# Mutating a minibinder against an archaeal phosphoesterase

The target is a phosphoesterase from a Thermoprotei archaeon.

Target sequence: MFCVKILEGAVGMIRVIAVGDFHVPWRAQSVPGRVLSFLAEFAPDLILCTGDLGCREVLDLLWKLAPVVCVRGEVDWLDLPSLERVEVLGVRFLLVHSVRDACLPRKDVDVILFGHTHVPYVRTTVVENKPVLLLNPGSATGAVPGSAPSLTVLSVEREVVEIELYEFLLESSARVLRRCYLKETSW

Starting minibinder sequence: MTSKELALAAVEATKNRDILEYFELRARLAAQSPEGYRHFKRAYREAKRRGGDFDLWYRLVLQ

The predicted pose of the binder on its target:
């Protein structure tokens, strides 16, 4: 199913959270309380989910927190699309479960959001002088081969996307593993 | 439609998981009443902060 172009208007910054690879209940009993508390307190405008939820209860939980665009992962039995396109304030997202389904290289999108490996990853590539961000939020539950629960915060404004990759350690608050920026004007 | 009616319709669209309708109503609210839109966003954030559900969000929008 094709996601419509959304979030144009007089609205300032749009706050997006990317999550995925939950694997509940078979590889993680539940979504960590630390992650849920972070999501509720942050109150994102939109959640982009890379799939591998494991069960419908996880999708239902995410919808209680924010509007969700979710793609189907390998362990999902839900009727979810394999690919979604989302546009936030002119920033074009391609959402797939595995980067192999992104049909690289490409320049028709600004951010390619994927999961599958459970490893947080952020890297800017350049295709025909256009920057394209490759982004994996890791595993929201820390499911193996991931190590710690993680997610990504994207703060989207007209000319800039700020990306913050968060890791949730057992004994402490979430910490930012990496912060980077994608500027629309750089293309 | 009044700004309050748009805000309540947006909450309902989220409850029904109608993502296109939600963002369309949200954009209409922002265009019609910037103040109403800021109130809507504050109500949303407060409802989530308090662990609230759609009923709490509805109530806060009406304040």

All structures and effects on binding described here were computed, and none has been checked by experiment.

## 1. K48E

Lys48, in the binder's third helix, lay against the target's Ala43 and Leu65 and hydrogen bonded to the backbone of Lys64. With glutamate in its place, computed binding went down sharply, and the model found no reliable way to dock the binder.

Lysine offers a long hydrocarbon stem tipped with a hydrogen bond donor. Glutamate is shorter and cannot donate to a backbone carbonyl, so it probably lost both roles. The starting sequence remained the best design so far.

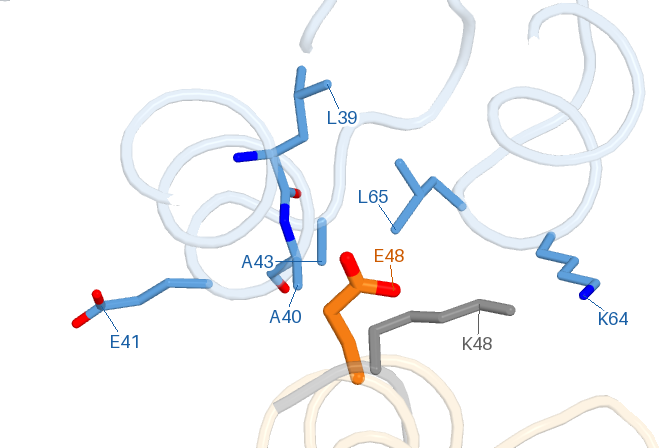
K48E overlaid on the earlier pose near target Ala43, Lys64 and Leu65, with the old side chain in gray, the new one in orange and target residues in blue. These views use one predicted model apiece and draw its polar contacts as dashes; a bond that most other predictions lack is treated as absent in the text.

## 2. A27K

Ala27, in the binder's second helix, only grazed the target's Glu8. Changing it to lysine left computed binding about level.

The lysine rested on the target's Leu7 and formed no salt bridge with Glu8. Elsewhere, binder Arg17 no longer sat close to the like-charged Arg56 of the target. Position 27 apparently had room for a long, flexible side chain but gained little from it, and the mutation was not kept.

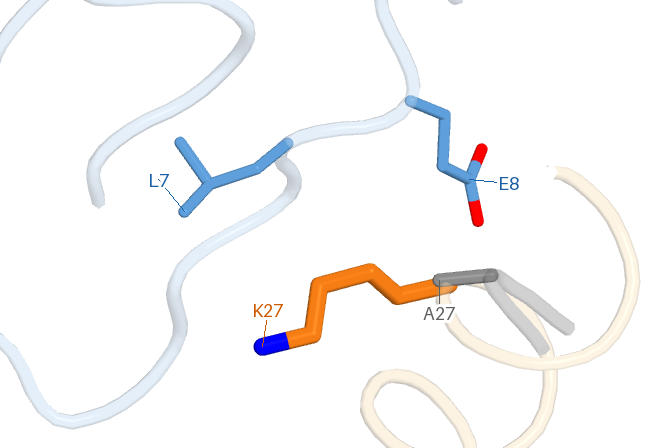
A27K beside target Leu7 and Glu8.

## 3. R17W and Y22W

This design introduced two tryptophans. Binder Arg17, in a loop, had formed a salt bridge with the target's Asp60 while lying against that residue and Trp63, close to Arg56. Tyr22, in the second helix, had rested on the target's Pro67. Computed binding went down steeply.

No dependable pose emerged. Losing the salt bridge may have been responsible, as may crowding by either bulky ring, but the pair could not be separated. Both were discarded.

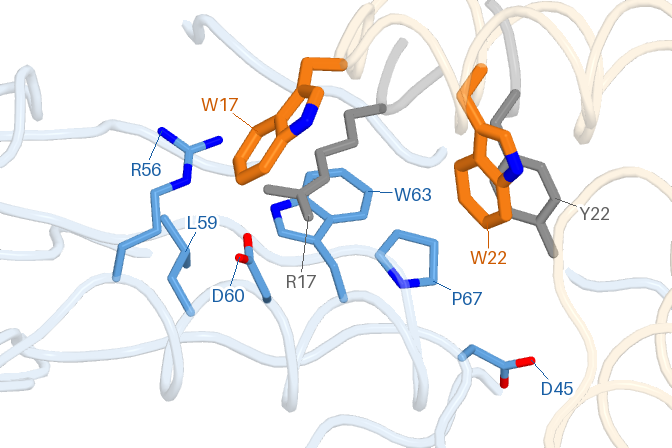
R17W and Y22W with target Asp60, Trp63 and Pro67.

## 4. R17V

Here binder Arg17 alone was replaced, putting valine at the position that had touched the target's Asp60 and Trp63. The result was a large drop in computed binding, with no convincing placement of the binder.

Valine is short and uncharged, so it could not pair with Asp60 and would struggle to cover the face of Trp63. Losing this arginine was evidently enough to undo the modeled complex, so it stayed.

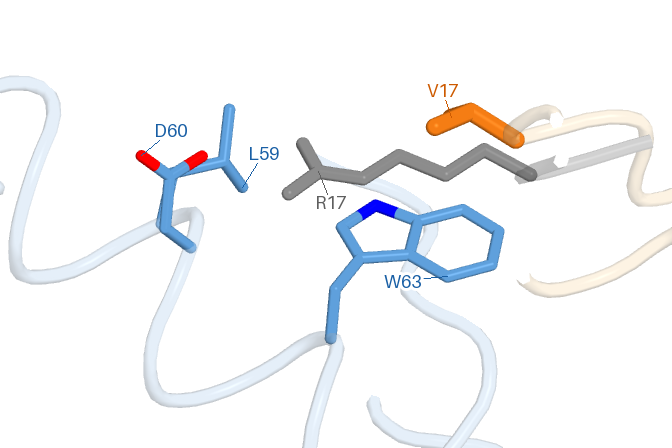
R17V near target Leu59, Asp60 and Trp63.

## 5. F23L

Phe23, in the binder's second helix, sat on a hydrophobic patch formed by the target's strand residues Ile6 and Leu46 and its loop residue Pro67. Leucine at this position sent computed binding far down.

The docking became too uncertain to read contacts from. Leucine preserves hydrophobicity, but it is smaller and lacks a flat ring, and it likely could not span the patch in the same way. Phenylalanine was retained.

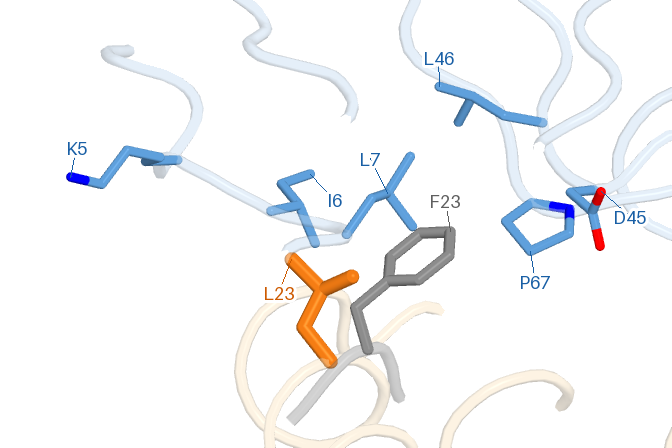
F23L overlaid on the earlier pose, with target Ile6, Leu46 and Pro67.

## 6. R17I and F54L

Isoleucine replaced binder Arg17, the partner of target Asp60 and Trp63, while leucine replaced Phe54, a fourth-helix residue that only brushed Trp63. Computed binding went down by a wide margin, and neither mutation was kept.

Again the binder had no trustworthy pose. Isoleucine has much the same limitations as valine, so the loss of arginine could have been sufficient. The effect of F54L itself remained unknown.

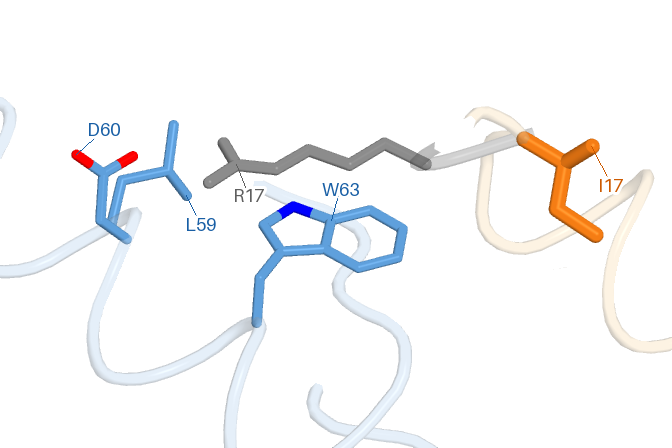
R17I overlaid on the earlier pose, near target Leu59, Asp60 and Trp63.

## 7. F23G and K41P

This design removed the binder's Phe23 ring from target Ile6, Leu46 and Pro67. It also put proline in the third helix at Lys41, which had only faint contact with the target's Val11, Met13 and Asp45. Computed binding went down, though less severely than with F23L.

The binder shifted on the target. Gly23 hardly reached Val4 and Lys5, while Pro41 settled against Ala43 and Asp45. Binder Tyr37 picked up target Ile14, Tyr44 moved from Ala43 and Pro44 toward Trp63, and Arg26 stopped packing against Asp45. The new arrangement may have partly offset the missing ring, although glycine and proline both tend to destabilize helices. The starting sequence was still the best design so far.

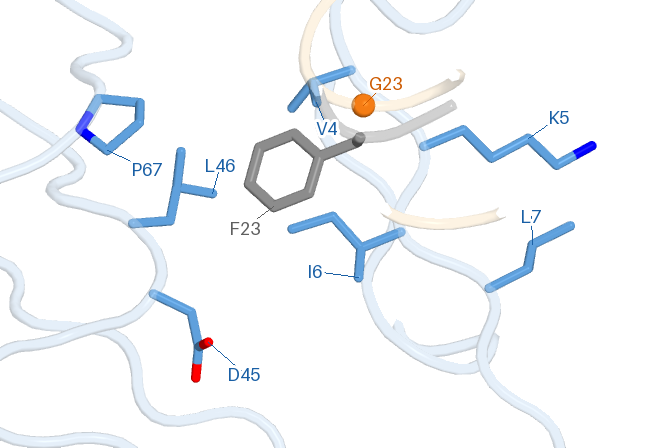
F23G with target Val4, Lys5, Ile6, Leu46 and Pro67.

## 8. F23M and K48H

Methionine took over from binder Phe23 on the Ile6, Leu46 and Pro67 patch, and histidine from Lys48 beside target Ala43, Lys64 and Leu65. Together they brought computed binding down heavily and left the binding mode unresolved.

Methionine lacks the ring's broad, rigid face, and histidine lacks lysine's reach. Each position had already proved sensitive alone, so either mutation could have done the damage. Both were dropped.

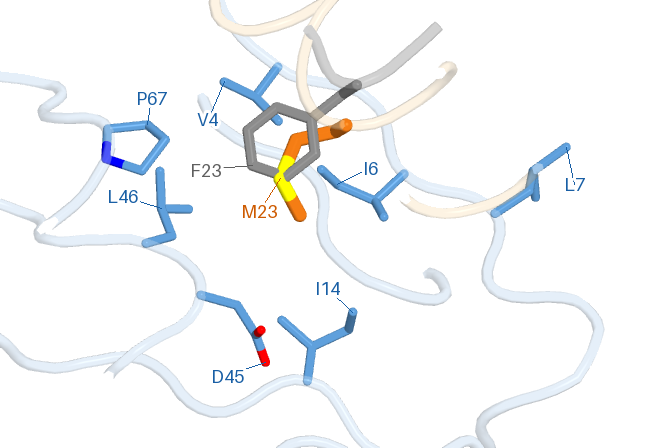
F23M among target Val4, Ile6, Leu46 and Pro67.

## 9. Y44R

Tyr44, in the binder's third helix, leaned on the target's Ala43 and hydrogen bonded to the backbone of Pro44 and Leu65. When it became arginine, computed binding went up.

Arg44 hydrogen bonded to the backbone of Ala43 and Pro44. Exposed loop carbonyls are good partners for a guanidinium group, which carries several donors on a flexible stem. The neighboring Asp45 on the target may also have favored a positive charge, although no salt bridge appeared. This became the best design so far, and Y44R was carried forward.

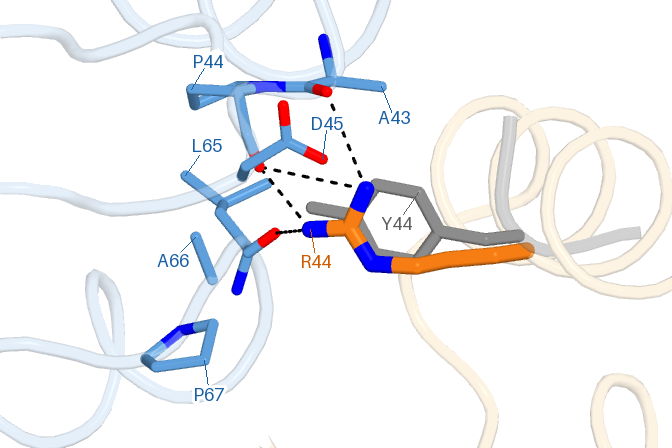
Y44R beside target Ala43, Pro44, Asp45 and Leu65.

## 10. R17Q

In the Y44R background, binder Arg17 still paired with the target's Asp60 and lay on Trp63. A swap to glutamine made computed binding go down a long way.

Gln17 stayed against Trp63, but the salt bridge was gone. Since a fairly long polar residue could preserve the tryptophan contact and still fare so poorly, the charge probably mattered. The mutation was set aside.

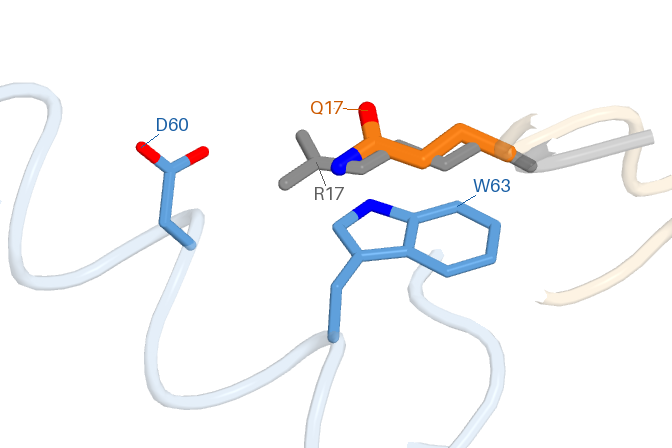
R17Q next to target Asp60 and Trp63.

## 11. R17Q and L20R

The same glutamine replaced Arg17 at target Asp60 and Trp63, now together with arginine at binder Leu20, a second-helix residue resting on the target's Val4. Computed binding went down relative to the best design so far, but by less than with R17Q alone.

Gln17 kept Trp63 and hydrogen bonded to Arg56 and Asp60. Arg20 lay along the target's Cys3 and bonded to the backbone of Phe2 and Cys3. Binder Thr14, Ile19 and Phe23 also gained packing, while Arg49 stopped packing on target Glu41. L20R thus seemed to recover part of the loss, perhaps through its backbone bonds, but it was never tried with Arg17 present. Neither mutation was carried forward.

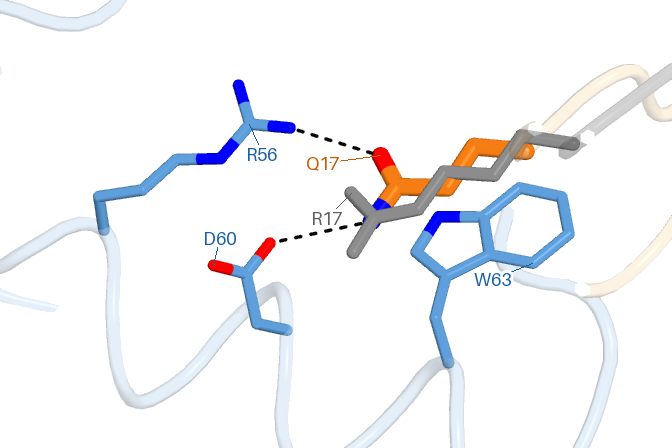
R17Q with target Arg56, Asp60 and Trp63.

## 12. R17Q and I19V

This time the replacement of Arg17 at Asp60 and Trp63 was paired with a trim of binder Ile19, which lay on the target's Pro67 from the second helix. Down went computed binding, and by a lot.

Gln17 again hydrogen bonded to Arg56 and Asp60, and Val19 touched the target's Val4, Trp63 and Val69 instead of Pro67. In the third helix, binder Arg44 traded its backbone bond from Pro44 to Lys64, and Lys48 lost its own bond to Lys64. Neutral hydrogen bonds apparently could not stand in for the salt bridge, and the smaller valine offered no evident rescue. Y44R alone remained the best design so far.

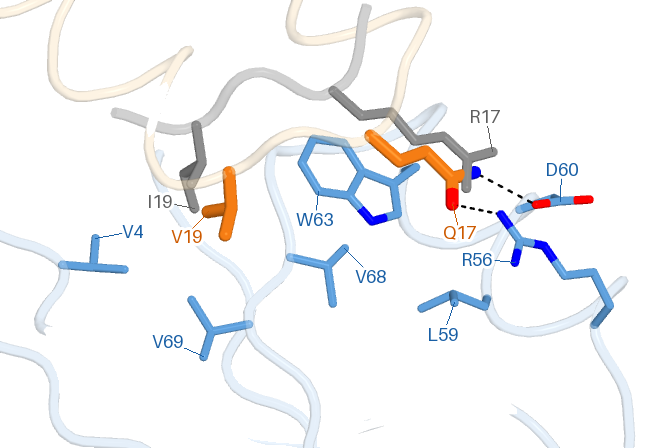
I19V and R17Q with target Val4, Arg56, Asp60, Trp63 and Val69.

## 13. A27N

Binder Ala27, with its glancing contact to the target's Glu8, was changed to asparagine. Computed binding went down markedly, and alanine was kept.

Asn27 hydrogen bonded to the target backbone at Lys5 and Leu7 and touched Ile6 and Leu7. Binder Phe23 and Pro34 gained contacts with Val4 and Ala10, respectively, while Arg49 lost its packing on Glu41. These mostly added contacts did not explain the result. Asparagine is less comfortable in a helix than alanine or lysine, which is one possible reason.

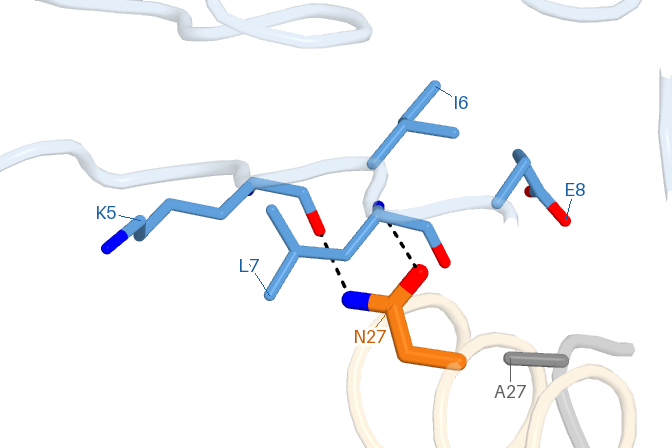
A27N alongside target Lys5, Ile6, Leu7 and Glu8.

## 14. T14Q and N16R

Both mutations fell in the binder's first helix, where Thr14 just reached the target's Trp63 and Asn16 had no consistent target contact. Computed binding went up with the pair.

Gln14 hydrogen bonded to the backbone of Trp63 and fitted against Trp63, Ala66 and Pro67, whereas Arg16 found no lasting partner on the target. Binder Phe23 also gained Val4, and Tyr37 gained Glu8. Glutamine's longer reach toward the end of the target helix was the more visible explanation, but an indirect contribution from N16R could not be excluded. Both joined Y44R in the best design so far.

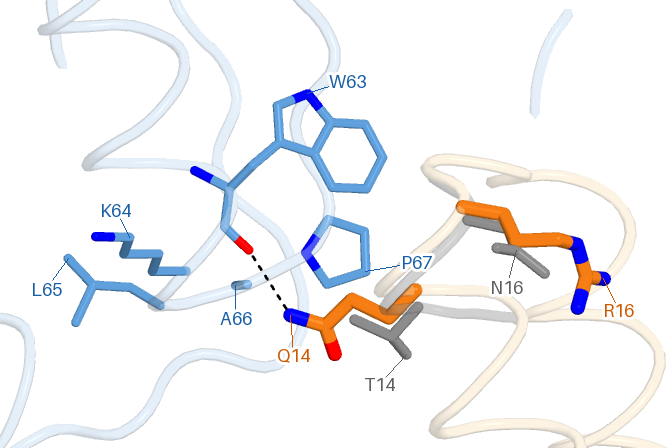
T14Q and N16R, with target Trp63, Ala66 and Pro67.

## 15. Q14F

Binder Gln14, which touched target Trp63, Ala66 and Pro67 and bonded to the Trp63 backbone, was changed to phenylalanine. A large fall in computed binding followed.

The ring touched the same residues but could not make the hydrogen bond. Binder Arg17 lost packing on Asp60, Arg44 lost a backbone bond to Leu65, and Lys48 switched its backbone bond from Lys64 to Leu65. Covering the surface was apparently insufficient without a polar tip, and glutamine stayed.

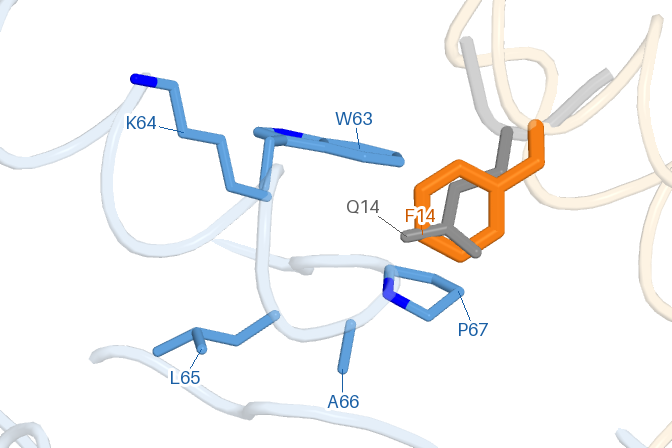
Q14F against target Trp63, Ala66 and Pro67.

## 16. Q14L

Leucine, closer to glutamine in size, was next placed at binder position 14, where the amide had bonded to Trp63 beside Ala66 and Pro67. Computed binding again went down greatly.

Leu14 touched Trp63 and Pro67 without a hydrogen bond. Binder Arg17 lost packing on Asp60, and Ile19 and Phe23 came away from Val4. With two differently sized hydrophobic residues faring badly, the missing amide was a likelier cause than bulk alone. Arg16 was present in both designs and did not protect them. The best design so far was unchanged.

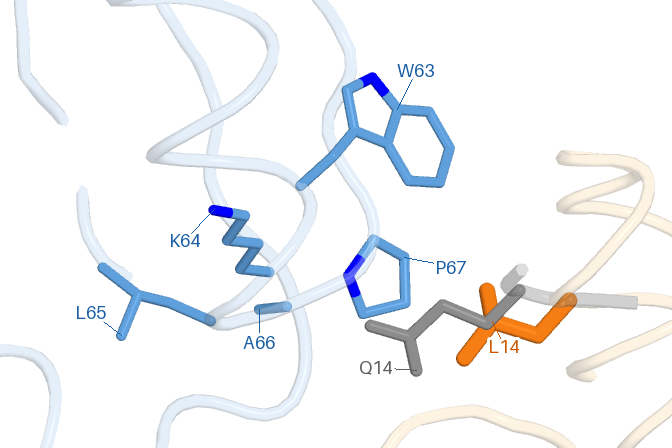
Q14L near target Trp63, Ala66 and Pro67.

## 17. R49E

Arg49, in the binder's third helix, lay against the target's Glu41 and formed a salt bridge with it. Reversing the charge made computed binding go up.

Glu49 made only marginal contact with Ala40 and Glu41. Binder Arg44 regained a backbone bond to Ala43 and Phe54 came to rest on Lys64, while packing was lost between Phe23 and Val4, Arg26 and Asp45, and Tyr37 and Glu8. The contacts gave no clear explanation. Possibly the old salt bridge had held the helix in a less favorable position, or glutamate eased repulsion in a stretch rich in arginine and lysine. R49E was added to the best design so far.

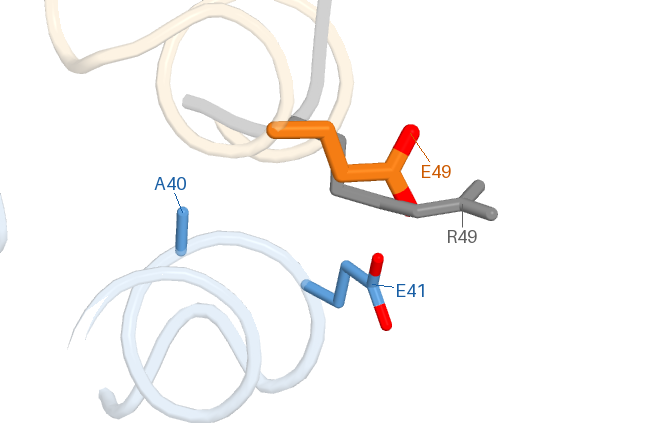
R49E near target Ala40 and Glu41.

## 18. F23I and F54Y

Isoleucine replaced binder Phe23 on the target's Ile6, Leu46 and Pro67, and tyrosine replaced Phe54, which now rested on Lys64. Computed binding went down drastically, with no credible pose.

A branched aliphatic residue at position 23 plausibly had the same trouble covering the patch as leucine. The added hydroxyl at position 54 could not be judged separately, and neither mutation was kept.

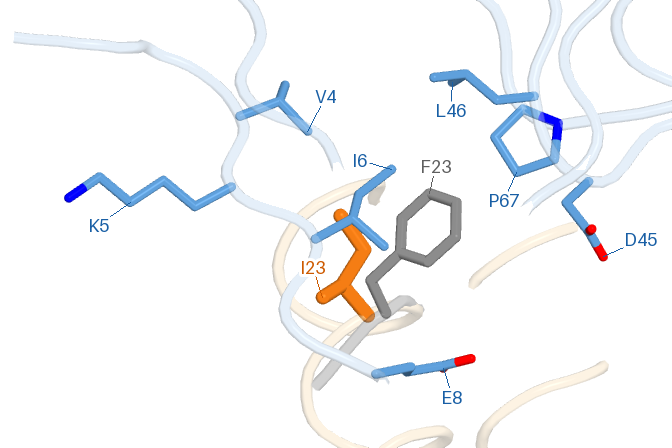
F23I overlaid on the earlier pose, with target Ile6, Leu46 and Pro67.

## What the predictions favor

The best design overall was design 17, carrying T14Q, N16R, Y44R and R49E. Its computed binding was far above that of the starting sequence, and its interface was modeled with confidence.

Final sequence: MTSKELALAAVEAQKRRDILEYFELRARLAAQSPEGYRHFKRARREAKERGGDFDLWYRLVLQ

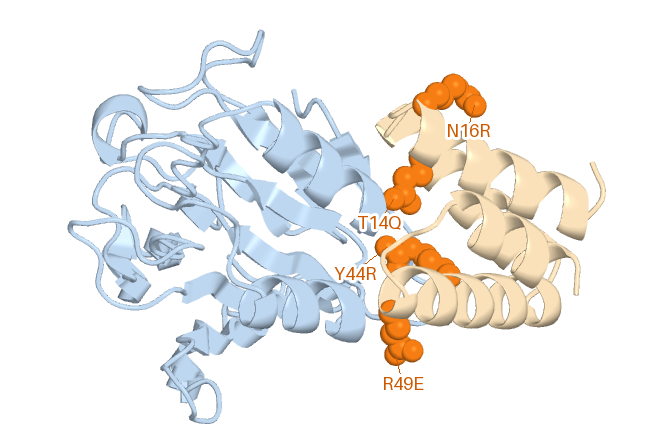
The final complex, with the target in pale blue, the binder in pale orange and the side chains that differ from the start as orange spheres.

The predictions favored a hydrophobic center with phenylalanine at binder position 23, covering target Ile6, Leu46 and Pro67. Binder Ile19, Leu20 and Tyr22 extended that surface over Val4 and Pro67. Every design that replaced Phe23 fared worse, although only leucine was tried alone.

Around that center, the models preferred long polar side chains. Binder Arg17 paired with target Asp60 while lying on Trp63, and Gln14, Arg44 and Lys48 donated hydrogen bonds to the target backbone at Trp63, Ala43 and Pro44, and Lys64, respectively. Binder Arg26 also formed salt bridges with target Glu8 and Asp45, but was never varied.

The changes to avoid, by these predictions, were a neutral residue at binder position 17, a hydrophobic one at 14, glutamate at 48 and asparagine at 27. Charge needed judging site by site: the salt bridge to target Asp60 appeared essential, while computed binding went up when Glu49 replaced the arginine paired with Glu41.